Designing a minibinder against a Knr4/Smi1-like protein

The target is a Knr4/Smi1-like domain-containing protein from Bacillaceae, possibly just one domain of it.

Target sequence: MPVKVEWKFEKPVATDRVLKQLENDLKVTLPFSYQQLVKQHNGARPRPNVIKTSNGNDRVVKTFLTVHPTKGGVKDVSEWLVNQLPKDMIPFANDPFGNYFCFNYETSRKEPTIVFWSHEKQQVESLANCFEEFLNNFI

Starting binder, 85 residues: MTLEEAEKALRESREFIETKYPGDPKKPFAQLDGDTVNIYLRIPSPDGGYWKLISRAPRYPNQTYDAYIREQAEIFIEDGFEIVQ

Computed backbone of the complex, before any changes:
């Protein structure tokens, strides 16, 4: 059974208008479960904060990025990392070491998979088939 | 490190870019630059390495400066980071 996640340091919640603008700016459809999350816990830090992986290489979440068009948000970070992130990846959260949890839109602009990008190794690791599955892996 | 010590260290860190931090690649270095905490990691290379800006944690609009510093300090303690003093 998934654990209950508590959220800290929340920023103002997302509105439908803000989310539609972000989708337009990024030219993607954001997952419904992600939209529901940021309407309640925008820019927040989870507790527990570890994502269990099938290979035992569990990943720590530091903070979800805000969805508002401000410095440090999803759009801003996407632009900041444009020359580092592989194509079709949109960062939505980071870890303590400058790595990112990303939506991977390589095969669909509407139904992304979830991946972890390591800046040091320049490597991408699959984490989940969709965002809802990703959220269920907190331990 | 206590939360108060982390807050103090973070406020004082703005002058320490590229100076006394030991360069441990397992321990990110935080520096307050205006309204943004910049986080650096030492990247070793054949030329002796360099400091890479790996993360930026800006203050959110309408968040007070004191609330922001306390938030950042608490996160650093929880993540087990050191702040150069």
């Amino acid at each position: 059974m998934p654990v209950k996640v508590e959220w800290k340091f929340e920023k103002p919640v997302a509105t439908d208008r803000v989310l539609k603008q972000l989708e337009n700016d990024l030219k993607v459809t954001l997952p419904f479960s992600y939209q529901q999350l940021v309407k309640q816990h925008n820019g927040a830090r989870p507790r527990p904060n570890v994502i269990k992986t099938s290979n035992g290489n569990d990943r720590v979440v530091k903070t979800f990025l805000t969805v508002h068009p401000t410095k440090g948000g999803v759009k801003d970070v996407s632009e900041w990392l444009v020359n580092q992130l592989p194509k079709d990846m949109i960062p939505f959260a980071n870890d303590p070491f400058g790595n990112y949890f990303c939506f991977n839109y390589e095969t669909s602009r509407k139904e992304p998979t979830i991946v972890f990008w390591s800046h040091e190794k320049q490597q991408v690791e699959s984490l989940a088939n969709c965002f809802e599955e990703f959220l269920n892996n907190f331990i | 490190m206590t939360l108060e010590e982390a807050e103090k260290a973070l406020r004082e860190s703005r002058e320490f870019i590229e100076t006394k931090y030991p360069g441990d690649p397992k321990k990110p270095f935080a520096q307050l630059d205006g309204d943004t905490v910049n986080i650096y990691l030492r990247i070793p290379s054949p030329d002796g390495g360099y400091w890479k800006l790996i993360s930026r944690a800006p203050r959110y609009p309408n968040q007070t400066y004191d609330a922001y510093i306390r938030e950042q300090a608490e996160i650093f303690i929880e993540d087990g980071f050191e702040i150069v003093q």

The target's site spans strands, loops and helical residues. It includes aromatics (Phe9, Trp80, Phe97), basic residues (Lys8, Arg45, Arg47, Lys62, Lys71) and acids (Asp76, Glu120).

Every structure and verdict here comes from prediction, not from measured binding. Each step changes the template, the best binder so far, and is compared with it.

1. Problem: What do K52R and S55A, both in binder strand 4, do to the starting design? Solution: The pair comes out ahead in the prediction and becomes the template. Arg52 keeps lysine's hydrogen bonds to target Gln84 and His119, while Ala55, like serine, only grazes the target. Elsewhere, binder Tyr21 settles against target Pro96 and Phe97, and binder Lys26 forms a salt bridge with target Glu120, though binder Pro58 and Tyr60 lose some contacts. The gain may come from this resettling, and neither change can be credited alone.

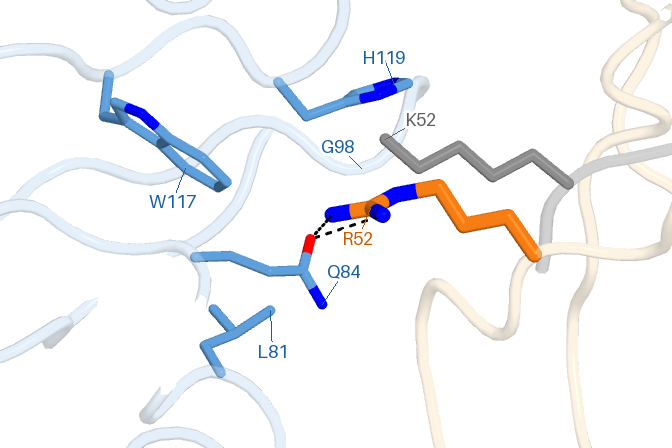
K52R near target Gln84 and His119, with the old side chain gray, the new one orange and target residues blue. Dashes in these pictures mark polar contacts in a single prediction; the description keeps to bonds found in a majority of the models.

2. Problem: How does the binder fare with I43L in strand 3 and E78S in helix 2? Solution: It falls far behind in the prediction, with no reliable bound arrangement. Binder Glu78 forms salt bridges with target Lys8 and Arg47 that a short, neutral serine cannot make. That is a plausible cause, but Ile43, which only brushes target His119, may matter to the binder's fold.

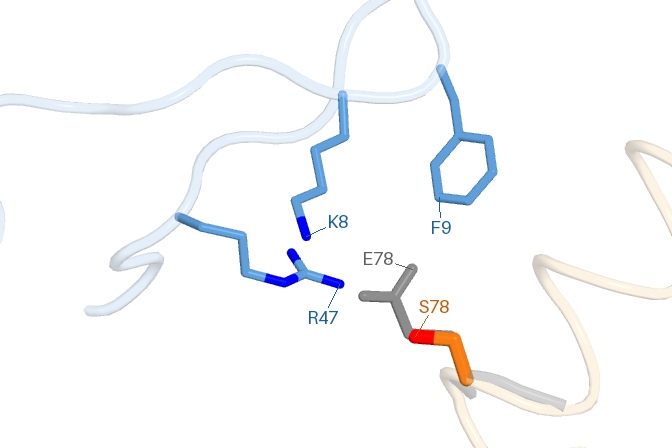
E78S with target Lys8, Phe9 and Arg47.

3. Problem: What follows from two tyrosines in strand 4, R52Y and I54Y? Solution: Predicted affinity is about the same, so the template stays. Tyr52 trades hydrogen bonds to target Gln84 and His119 for one to the Gly98 backbone. Tyr54 gives up isoleucine's packing on target Phe97, bonds to the Pro96 backbone and keeps the backbone hydrogen bond to Tyr100. Binder Pro28 and Leu41 also leave Phe97, so gains and losses may cancel.

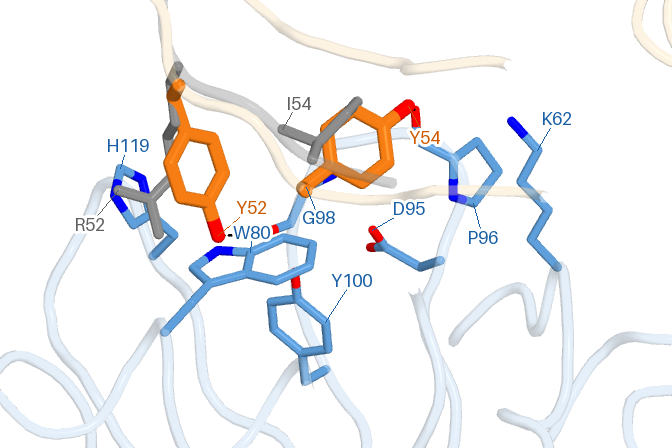
R52Y and I54Y among target Pro96, Gly98, Tyr100 and His119.

4. Problem: Does A55W in strand 4 alter the prediction? Solution: It makes no real difference and is not kept. Alanine hardly reaches the target, whereas tryptophan lies against target Leu65, Gly72 and Asn94. There seems to be room for a large ring, but the added contact brings no predicted benefit.

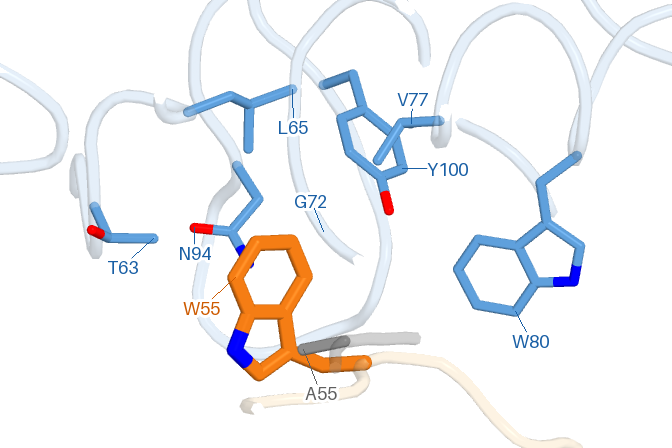
A55W near target Leu65, Gly72 and Asn94.

5. Problem: What is the effect of I43V in strand 3 with R56M in strand 4? Solution: Predicted affinity decreases sharply. Binder Arg56 forms a salt bridge with target Asp76, though it also sits near the like-charged Lys71. Methionine loses the bridge and rests on Lys71 and Trp80, while Val43 has no lasting target contact. Either change could be responsible, and this is the second large drop involving Ile43.

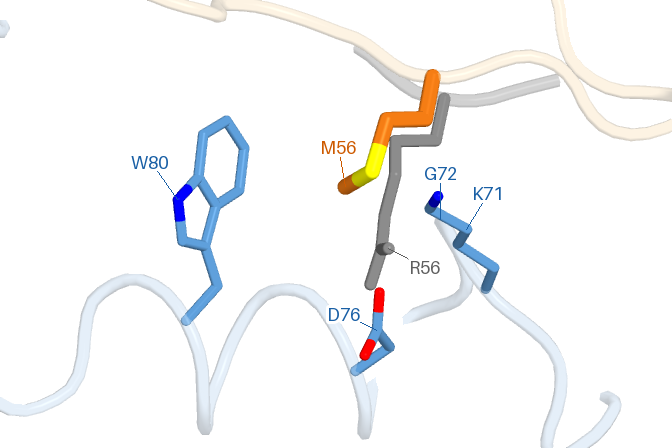
R56M beside target Lys71, Asp76 and Trp80.

6. Problem: What happens with D24F in a loop and P58Y in strand 4? Solution: The pair is expected to hurt badly, and the model cannot place the binder with confidence. In the template, Asp24 skims target Phe97 and Pro58 rests on target Lys71. A bulky ring might crowd either spot, or losing proline might loosen the strand's end, but these remain guesses.

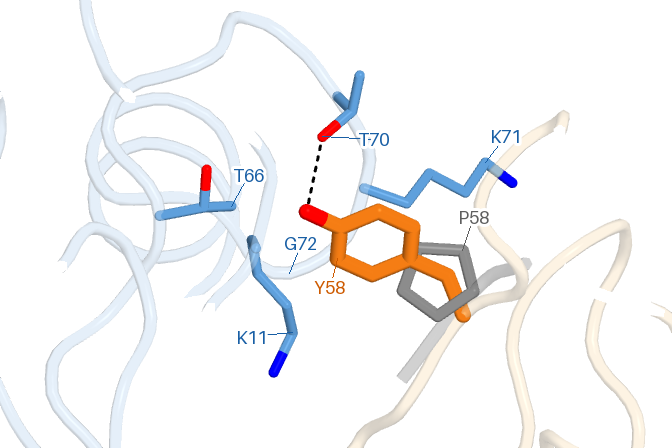
P58Y with target Thr66, Thr70 and Lys71.

7. Problem: Where do the loop change K26N and the strand 4 reversal R52K leave the design? Solution: They leave it far behind in the prediction. Neutral Asn26 loses the salt bridge to target Glu120 and scarcely reaches it. Lys52 bonds to target His119 but not Gln84, and binder Leu41 comes off target Phe97. Lost charge pairing is a reasonable suspect, though the two changes are not separated.

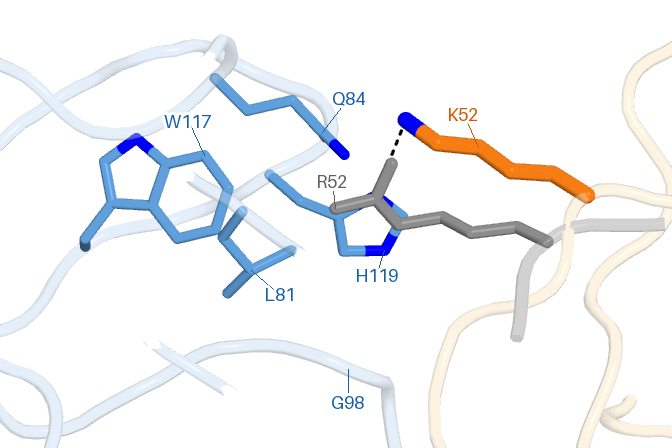
R52K near target Gln84 and His119.

8. Problem: What does the loop change D24E do alone? Solution: Predicted affinity increases, and this variant becomes the template. Aspartate only skims target Phe97, while glutamate, one methylene longer, packs against it. Binder Asp79 also gains contact with target Lys62. Since the charge is unchanged, extra reach toward the ring is the likely benefit.

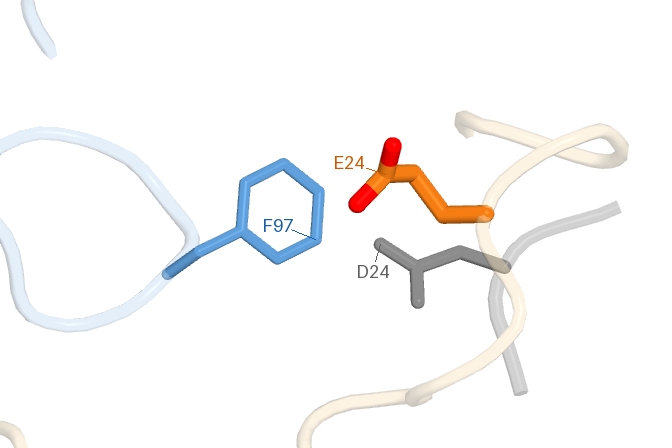
D24E beside target Phe97.

9. Problem: How do E71A and D79E, both in helix 2, compare with the new template? Solution: They come out far behind in the prediction, without a dependable binding position. Binder Glu71 only grazes target Phe9 and Lys11, but Asp79 forms salt bridges with target Arg45 and Lys62. A longer acid might misalign those bridges, or removing Glu71 might weaken attraction to this basic region.

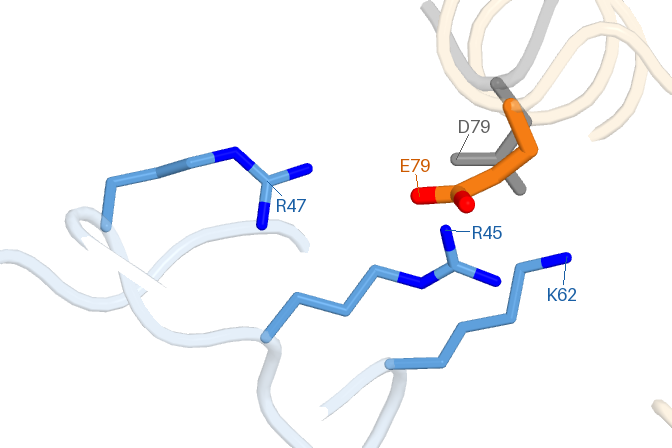
D79E, laid onto the template's pose, with target Arg45, Arg47 and Lys62.

10. Problem: What about E78L alone, in helix 2? Solution: This change is expected to hurt and is dropped. Leucine preserves glutamate's packing on target Phe9 but loses the salt bridges to Lys8 and Arg47. Together with step 2, this suggests that the position needs its negative charge.

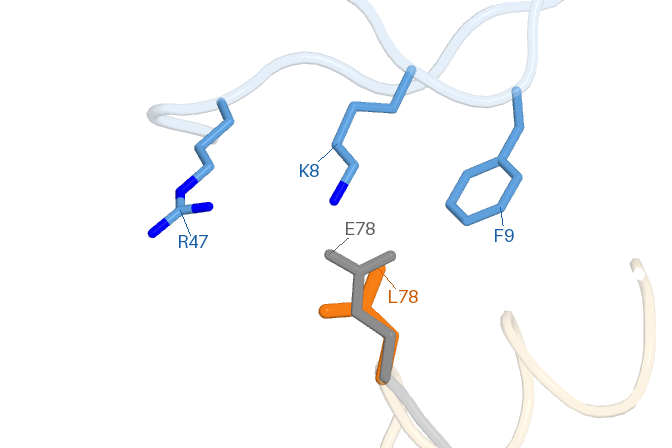
E78L among target Lys8, Phe9 and Arg47.

11. Problem: How does E18L in strand 1 perform? Solution: The prediction is essentially level, and the template stands. Binder residue 18 exchanges a salt bridge with target Lys62 for hydrophobic contact with Phe97, and binder Asp79 loses Lys62 as well. The new packing appears to offset the lost charge pairs.

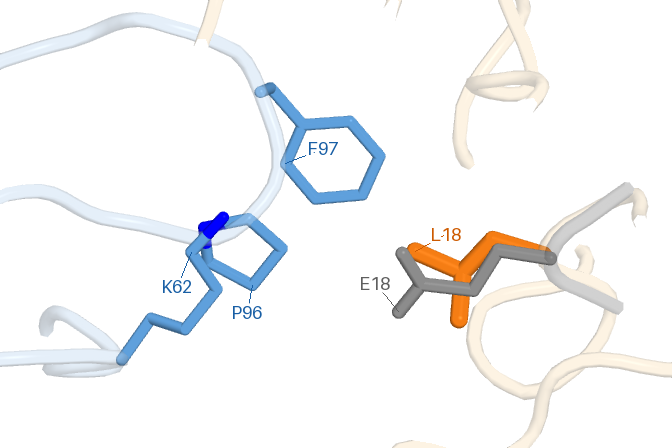
E18L near target Lys62, Pro96 and Phe97.

12. Problem: What results from T36Y in strand 3 and I54A in strand 4? Solution: Predicted affinity decreases steeply, and no convincing complex emerges. Binder Ile54 covers target Phe97 and Gly98, a surface that alanine is probably too small to fill. Tyrosine might also disrupt the hydrogen bond from binder Thr36 to target Lys71, so the blame cannot be assigned.

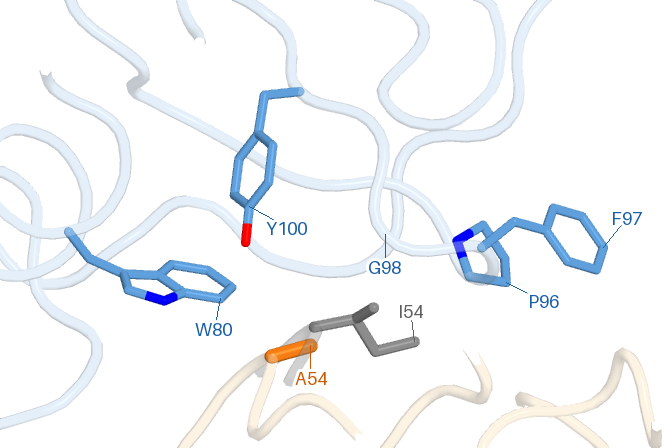
I54A with target Phe97, Gly98 and Tyr100.

13. Problem: What happens when E18L in strand 1 is joined by R56Q in strand 4? Solution: The combination is expected to help, and both changes enter the template. Leu18 repeats its exchange of target Lys62 for Phe97. Gln56 gives up the salt bridge to target Asp76, removes the like charge beside Lys71, and packs on Lys71 and Trp80. Because E18L alone is neutral, R56Q appears to supply the gain, at least alongside Leu18. Relief of repulsion may contribute, but methionine offers that too in step 5. The contacts do not explain the difference, which could reflect glutamine's polarity or that step's I43V.

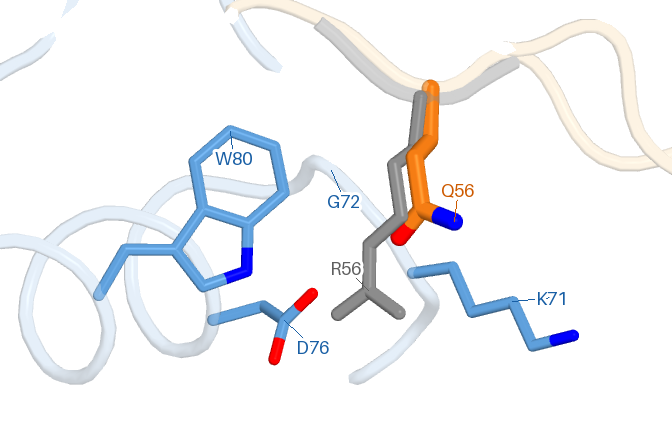
R56Q beside target Lys71, Asp76 and Trp80.

14. Problem: How do Y21R in a loop and I54W in strand 4 fare? Solution: They finish far behind in the prediction. Arg21 still touches target Phe97 but replaces tyrosine's packing on Pro96 with a hydrogen bond to its backbone. Trp54 leaves Phe97 for target Lys62, Asp95 and Pro96, and binder Leu18 and Pro28 also lose Phe97. Uncovering that ring may be costly, although step 3 tolerates some of this, and neither change is tested alone.

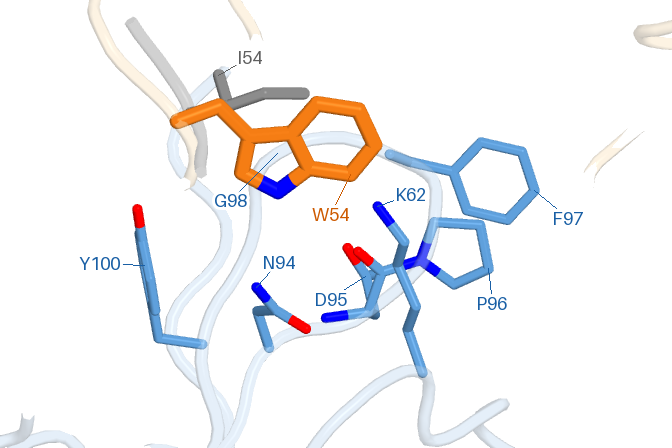
I54W among target Lys62, Asp95, Pro96 and Phe97.

15. Problem: What do Y21S in the loop and Q56P in strand 4 bring? Solution: They bring a large decrease in predicted affinity. Ser21 retains target Phe97 but loses Pro96, and Pro56 loses target Trp80 while touching Lys71 and Gly72. Binder Leu18 leaves Phe97, and the backbone hydrogen bond from binder Ile54 to target Tyr100 disappears. Proline lacks a backbone NH and may distort the strand, though removing the tyrosine ring could matter too.

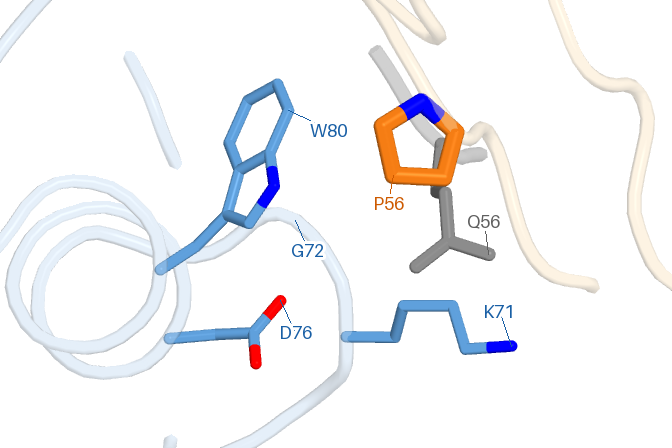
Q56P with target Lys71, Gly72 and Trp80.

16. Problem: What does L53A in strand 4 do? Solution: It comes out behind in the prediction. Leucine packs against target Trp80, which alanine can only graze. Binder Arg52 also shifts its hydrogen bond from target Gln84 to His119. A sizeable hydrophobic side chain probably helps seat the strand on the tryptophan.

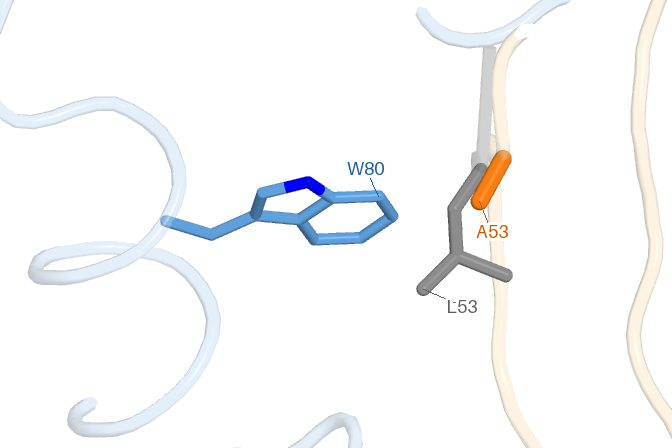
L53A beside target Trp80.

The best design is the template from step 13, carrying E18L, D24E, K52R, S55A and R56Q. It comes out far ahead of the start in the prediction, with a confidently modelled interface.

Final sequence: MTLEEAEKALRESREFILTKYPGEPKKPFAQLDGDTVNIYLRIPSPDGGYWRLIAQAPRYPNQTYDAYIREQAEIFIEDGFEIVQ

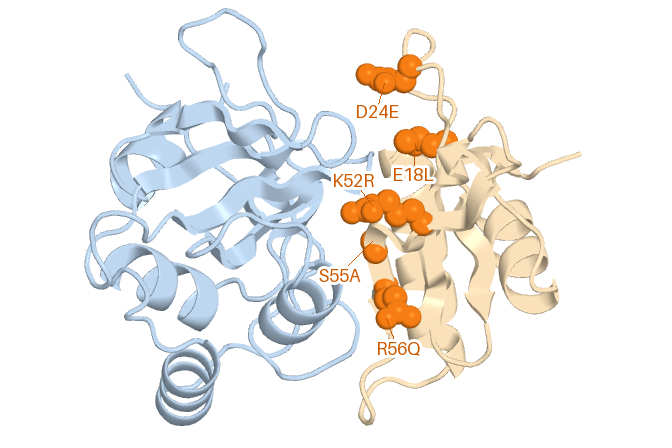
The final complex, with the target pale blue, the binder pale orange and side chains that differ from the start as orange spheres.

The predictions favor a binder that surrounds target Phe97 with nonpolar surface, here from Leu18, Tyr21, Pro28, Leu41, Ile54 and the stem of Glu24. Along strand 4, they favor a substantial hydrophobic residue at 53 against target Trp80, a backbone hydrogen bond from 54 to target Tyr100, and neutral glutamine at 56 beside target Lys71. Helix 2 is best served by packing on target Phe9 and by acids facing the basic patch, especially Glu78 for Lys8 and Arg47. With less certainty, they favor keeping binder Asp79 for target Arg45, Lys26 for target Glu120, and Arg52 for target Gln84 and His119.

The clearest things to avoid are removing the charge at binder position 78 and shrinking Leu53, while bulk at 55 gains nothing. Replacing Tyr21 or Ile43, putting alanine or tryptophan at 54, and putting proline at 56 all accompany large predicted losses, but only in paired changes, so their individual costs are uncertain.